# Side-chain edits in a minibinder against Giardia ribosomal protein L27

The site on ribosomal protein L27 from Giardia intestinalis posed a mixed chemical problem. Its helices and loops placed hydrophobic side chains beside charged groups and exposed backbone, so a binder had to cover nonpolar surface while satisfying the polar atoms nearby. All structures and binding effects described here were predicted by a model, and experiments might show otherwise.

Target sequence: MSQPIIKPGLVCIVLQGRHAGKKAVIVEALPHSEKGSYAIVAGIAALPRRITNSMSDEEAVRRGTVRSFVKCMNVNHLMPTSCRLENNYKDFISTQTVADVTKRREIIETINKDFQKRILEHKDTWFFTKLPINA

Starting binder, 87 residues: SLSDEEIYEKMKRRIKELQEGLKKGATLIYVDYARRKNAEATKGNKKLKLQLLKLLEEFAAEDPEFKKIIDEYIEDLKKNIESGEDD

Predicted starting complex, target first:
Amino acid sequence: MSQPIIKPGLVCIVLQGRHAGKKAVIVEALPHSEKGSYAIVAGIAALPRRITNSMSDEEAVRRGTVRSFVKCMNVNHLMPTSCRLENNYKDFISTQTVADVTKRREIIETINKDFQKRILEHKDTWFFTKLPINA
Amino acid sequence: SLSDEEIYEKMKRRIKELQEGLKKGATLIYVDYARRKNAEATKGNKKLKLQLLKLLEEFAAEDPEFKKIIDEYIEDLKKNIESGEDD
Repeated sequence: MSQPIIKPGLVCIVLQGRHAGKKAVIVEALPHSEKGSYAIVAGIAALPRRITNSMSDEEAVRRGTVRSFVKCMNVNHLMPTSCRLENNYKDFISTQTVADVTKRREIIETINKDFQKRILEHKDTWFFTKLPINA
Repeated sequence: SLSDEEIYEKMKRRIKELQEGLKKGATLIYVDYARRKNAEATKGNKKLKLQLLKLLEEFAAEDPEFKKIIDEYIEDLKKNIESGEDD
């Protein structure tokens, strides 16, 4: 579980909180502080879901989108995986921008578009695949 | 049951909503949904399939980003029309 080093690009599983069970990638490992070791992560809040023929077009669009989250998390609440997702998100994400409601929303929109692009181009497929329930 | 004209207008609206949904972050699962609905609407009707192809090409011509996403859809539809097979 602790074999990979916590650094940008490492994919982790969130262990606690609202996003428990979801995949996230390390954006930046923060300097150690008296409160503990923290990292900024960007993750999948909701994967696109199956769309049935009976759904309205409006509902279909909502279910067909990917939603992301960004958060500063204690590394003890992250389970490293062997997978990586190359990213440059630290160019526009910092502890200050994550804390600012308006800037955080812009960050999430930017990450949503990048995740969308990766899905549409069939890139990083493992990251965008639902975790197996029977593992 | 819908007339061919009503089906055409529904397909046109669906392609426009697909384009707008992709701008809002929709992914391949939404593209597949739109393809399934249009395939169902044009099953057994070559005239409607040709009209659908023309609609897709028109929307793609005006939006290069959309074109990139639906190029495979357009090519698959062309093959379907030429082969006469219904999916």

Each mutant was compared with the baseline, meaning the best design up to that point. Target residues are labelled as such, and all others belong to the binder.

## I29→L

I29, in helix 2, lay against target R49, R50 and G64. With leucine there, predicted affinity was lower. The mutant could not be placed reliably on the target, but because the two residues are isomers, side-chain shape probably mattered.

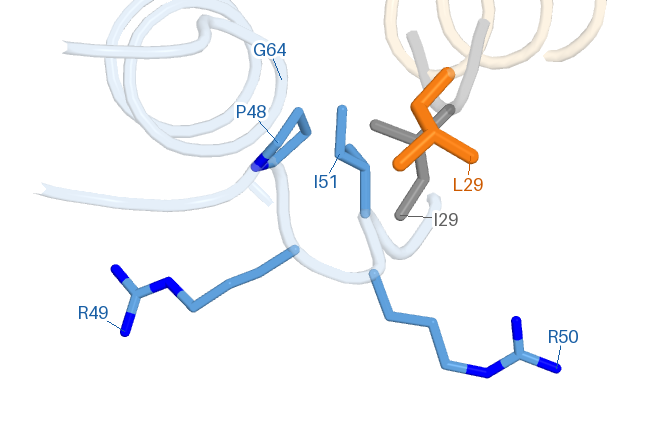
I29→L near target R49, R50 and G64, with the old side chain in gray, the new one in orange and target residues in blue. Only one of the repeated predictions is pictured each time, with dashes for its possible hydrogen bonds; the text follows the consensus of the predictions, so the two can differ.

## L22→Y

L22, in helix 1, hydrogen-bonded through its backbone to target Q116. Tyrosine was computed to be strongly unfavorable, and the binding mode became uncertain. A backbone bond does not explain a side-chain preference, although the larger ring may have shifted the helix.

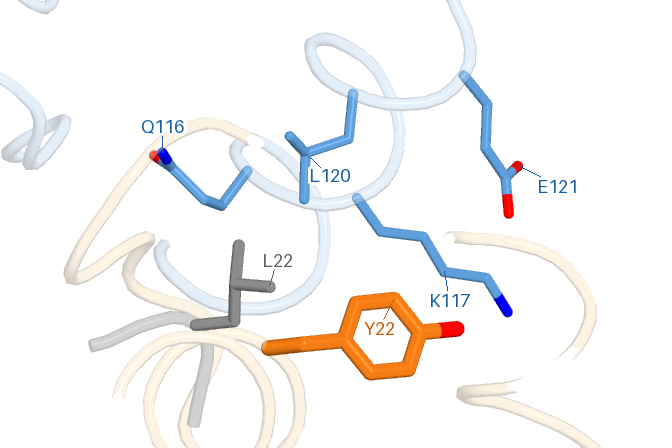
L22→Y beside target Q116, K117, L120 and E121.

## Y30→H

Y30, in helix 2, rested on target I51, A60 and V61. Predicted affinity fell sharply with histidine. No dependable arrangement emerged, and the polar imidazole plausibly suited this hydrophobic patch poorly.

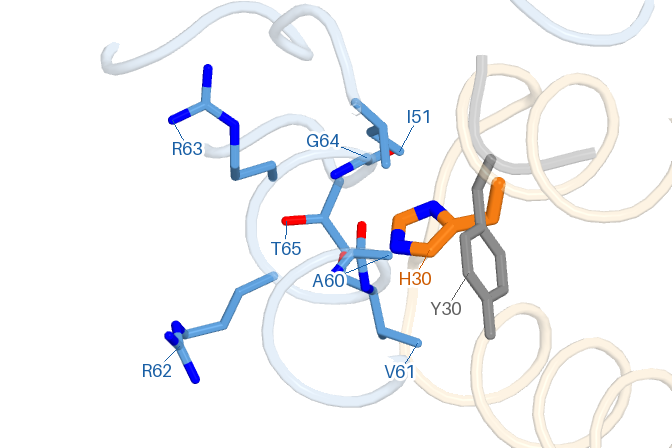
Y30→H laid onto the baseline's pose, near target I51, A60 and V61.

## T27→Y and L28→Q

T27, in the loop before helix 2, touched target P48 and I119 and hydrogen-bonded to the target G64 backbone through both its backbone and its side chain. L28, in helix 2, contacted target L120 and H122. With tyrosine and glutamine in their places, predicted affinity was far lower. The new contacts were uncertain. Crowding at position 27 or polarity at position 28 could have been responsible.

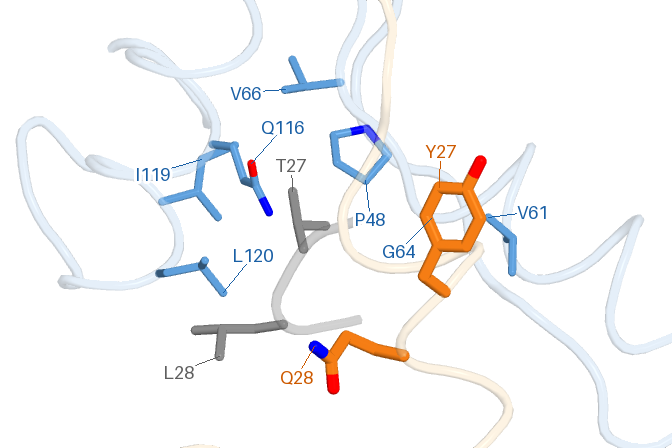
T27→Y and L28→Q overlaid on the baseline's pose, with target P48, G64, I119 and L120.

## L28→M

Methionine replaced the leucine that touched target L120 and H122. Predicted affinity was essentially unchanged, and the edit was not kept. M28 retained only the contact with target L120. Elsewhere, R14 and Y33 gained contacts with target D57, while packing on target T52 and N53 was lost. A flexible hydrophobic side chain apparently served about as well as leucine.

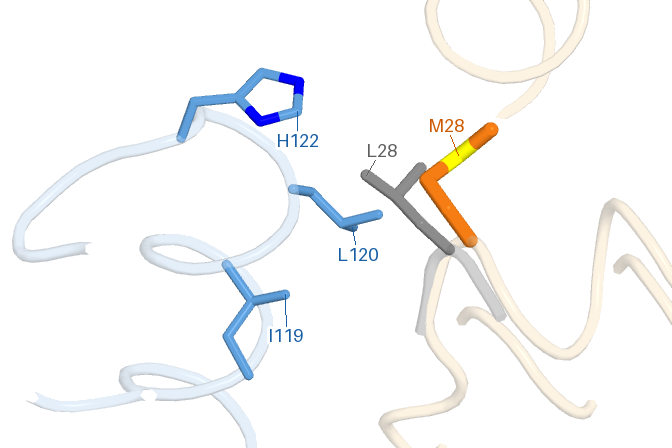
L28→M beside target I119, L120 and H122.

## K37→R

K37, in helix 2, lay against target N53 and hydrogen-bonded to its backbone. Arginine lowered predicted affinity greatly and left the complex poorly defined. Since the charge was preserved, the broader guanidinium group may have fitted this target loop badly.

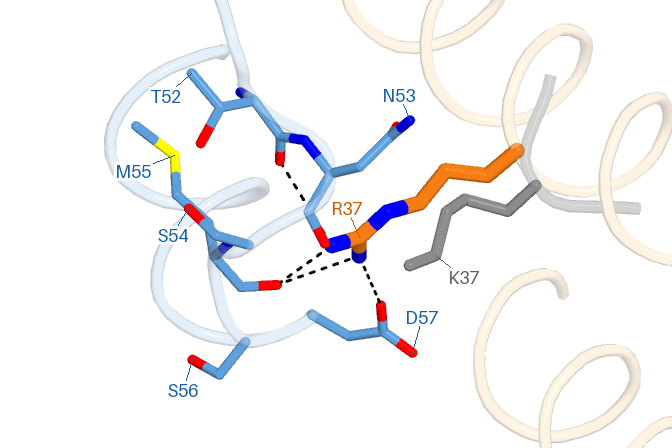
K37→R alongside target residues T52 to D57.

## G25→F

G25, in the loop, only grazed target G64, T65, V66 and Q116. Phenylalanine was computed to be highly unfavorable. No reliable placement was found. The loop may have needed glycine's conformational freedom or lacked room for a ring.

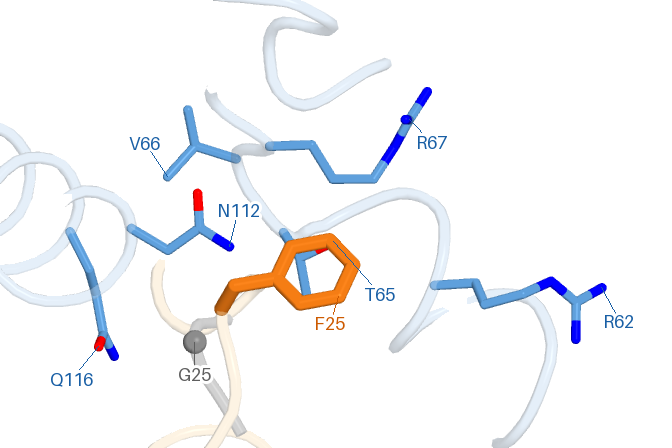
G25→F laid onto the baseline's pose, near target T65, V66 and Q116.

## R13→K and E17→L

In helix 1, R13 had no consistent target contact, and E17 sat close to the similarly charged target D57. Predicted affinity rose with lysine and leucine, and this mutant became the baseline.

K13 formed a salt bridge with target E58, and L17 packed against target D57 and E58. R14 gained packing and a salt bridge with target D57, and G25 gained a backbone hydrogen bond with target V66. Some helix 2 contacts with target R49, I51 and T52 were lost. Relieved repulsion and new charge pairing were both plausible causes, but neither edit was tested alone.

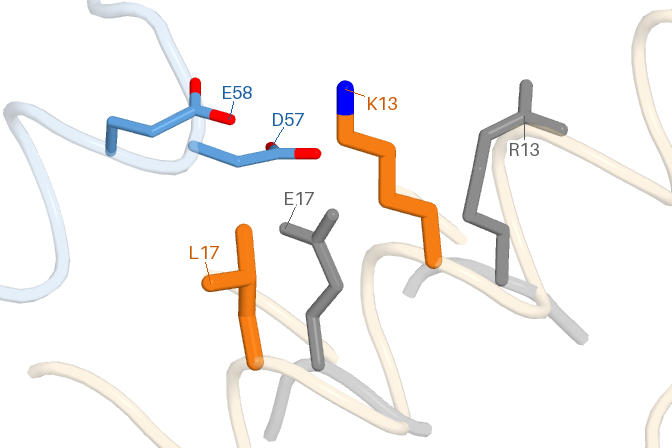
R13→K and E17→L with target D57 and E58.

## R14→L

R14, in helix 1, now packed against target D57 and formed a salt bridge with it. Leucine made predicted affinity fall steeply. The resulting geometry was uncertain, but loss of the charge pair was a likely cause.

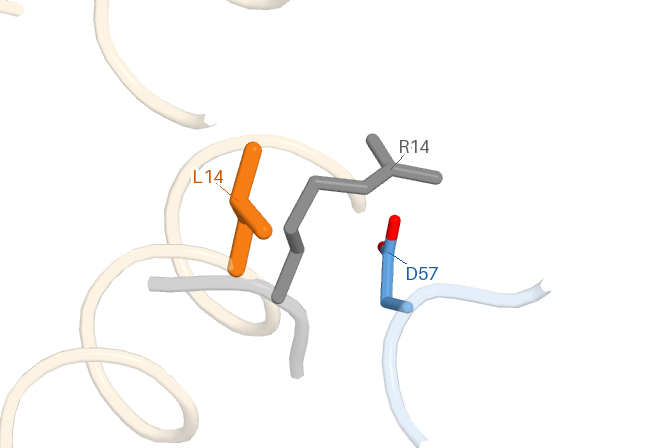
R14→L next to target D57.

## T27→G

Glycine replaced the threonine that touched target P48 and I119 and bonded to target G64. Predicted affinity was much lower, with no well-defined complex. Removing the side chain presumably cost both packing and the hydroxyl's hydrogen bond, and may have loosened the loop.

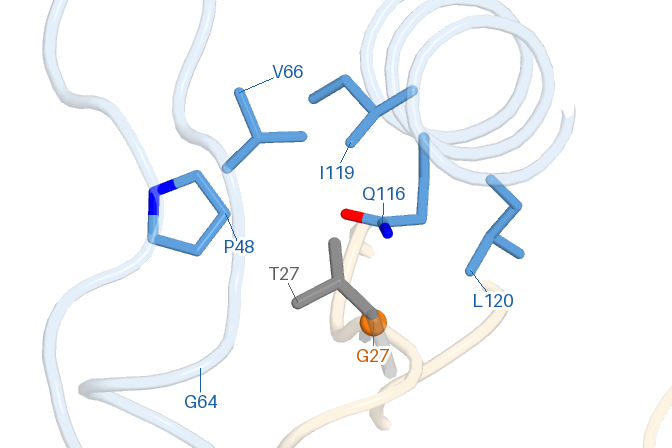
T27→G among target P48, G64, V66 and I119.

## R14→Q and T27→D

These edits replaced the arginine paired with target D57 and the threonine contacting target P48, G64 and I119. Together they were computed to be very unfavorable. No contacts could be assigned with confidence. Glutamine cannot form a salt bridge, and aspartate would bring charge near nonpolar groups, so either may have contributed.

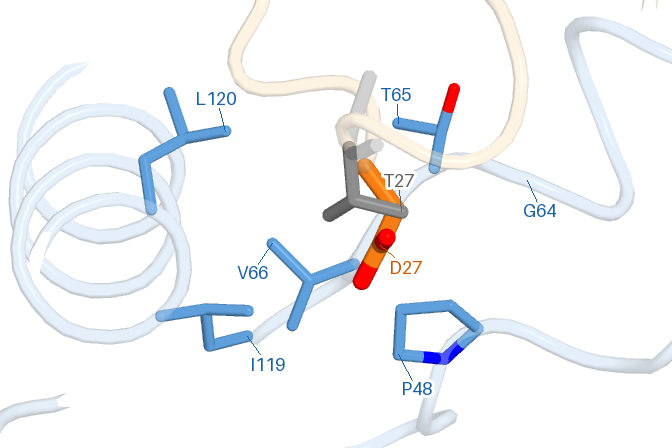
T27→D overlaid on the baseline's pose, near target P48, G64 and I119.

## Y30→V

Valine replaced the tyrosine lying on target I51, A60 and V61. Predicted affinity rose greatly, and the edit joined K13 and L17 in the baseline. V30 packed against target V61 and G64, and Y33 gained a hydrogen bond to the target D57 backbone. A compact nonpolar side chain probably let helix 2 settle more snugly than either ring had.

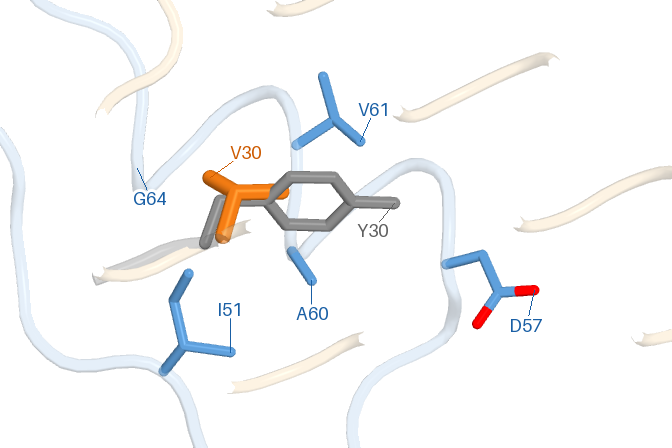
Y30→V with target I51, D57, A60, V61 and G64.

## V30→D

V30, in contact with target V61 and G64, was changed to aspartate. A large fall in predicted affinity followed, and the binder's position became uncertain. Small size alone seemed insufficient, probably because burying a carboxylate strips away its water without supplying a partner.

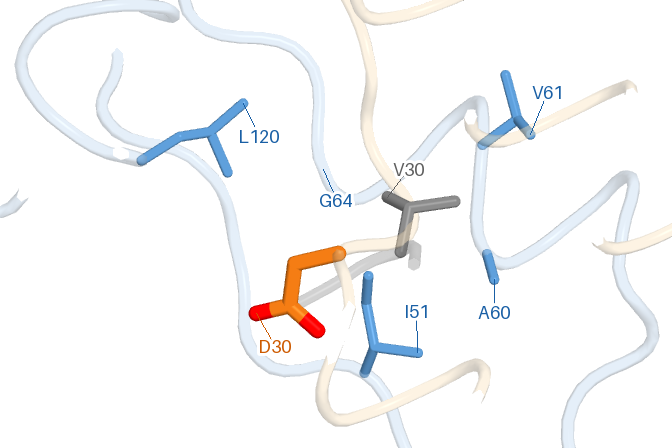
V30→D near target I51, A60, V61 and G64.

## K13→G and L22→K

K13 paired with target E58, while the L22 backbone bonded to target K113 and Q116. Predicted affinity was far lower with glycine and lysine. G13 made no consistent contact, and K22 merely packed against target Q116. I29 also lost its contact with target G64, and Y33 its bond to the target D57 backbone. The missing salt bridge, a less stable helix 1 or the lost backbone bonds could each have contributed.

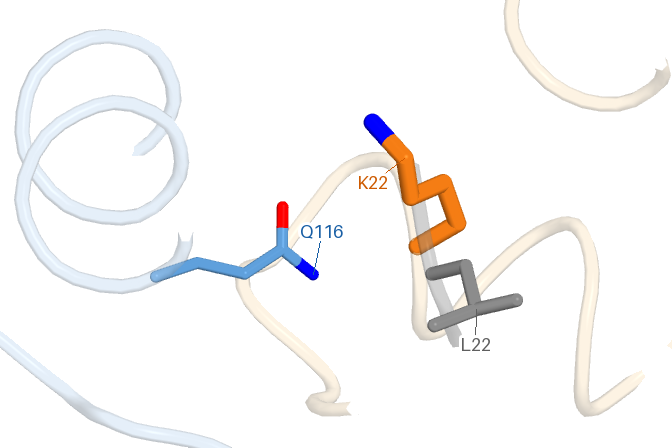
L22→K beside target Q116.

## R14→V and L52→F

R14 was paired with target D57, whereas L52, in helix 3, had no lasting target contact. Valine and phenylalanine together reduced predicted affinity sharply. V14 scarcely reached target D57, and F52 formed no stable contact. K37 gained a salt bridge with target D57, but Y33 lost its bonds to the target backbone and I29 its packing on target G64. The result was consistent with R14→L, although an effect of F52 on the fold could not be excluded.

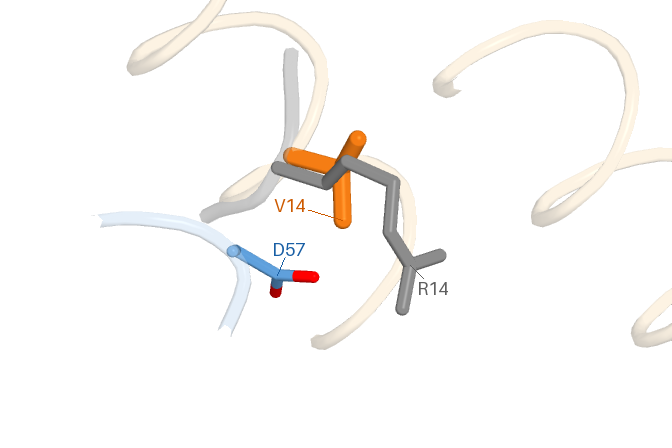
R14→V next to target D57.

## K23→F and I29→L

K23, in helix 1, only brushed target K113, and I29 packed against target P48, I51 and G64. The pair of edits was computed to be unfavorable. F23 remained marginal to the interface, while L29 kept only target P48. Because I29→L alone had lowered predicted affinity earlier, its reduced packing was the likelier cause.

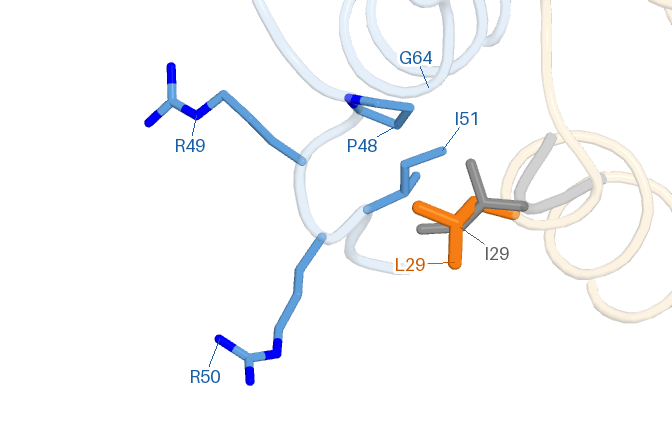
I29→L with target P48, R49, R50, I51 and G64.

## The best design

The best design carried R13→K, E17→L and Y30→V. Its predicted affinity was far higher than that of the starting binder, and its interface was modelled with confidence.

Final sequence: SLSDEEIYEKMKKRIKLLQEGLKKGATLIVVDYARRKNAEATKGNKKLKLQLLKLLEEFAAEDPEFKKIIDEYIEDLKKNIESGEDD

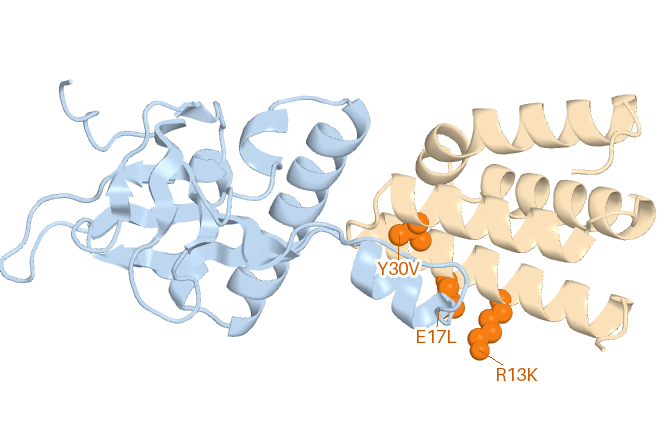
The whole final complex, with the target in pale blue, the binder in pale orange and side chains that differ from the start as orange spheres.

## What the predictions favored

Opposite the acidic target D57 and E58, the predictions favored positive and neutral side chains on helix 1: arginine at position 14, with lysine at 13 and leucine at 17 as a pair. Leucine was preferred at 22, where the backbone bonded to target K113 and Q116. The loop did best with glycine at 25 and threonine at 27, bonded to the backbone of target V66 and G64 respectively.

On helix 2, the predictions favored closely fitting hydrophobic residues: leucine or methionine at 28, isoleucine at 29 and valine at 30. Lysine was preferred to arginine at 37, beside target N53. Y33 and R36 supplied further hydrogen bonds but were never varied.

The features to avoid were bulky rings at 22 and 25, polar or aromatic residues at 30, loss of the R14 charge or the T27 side chain, and probably an acidic residue facing target D57.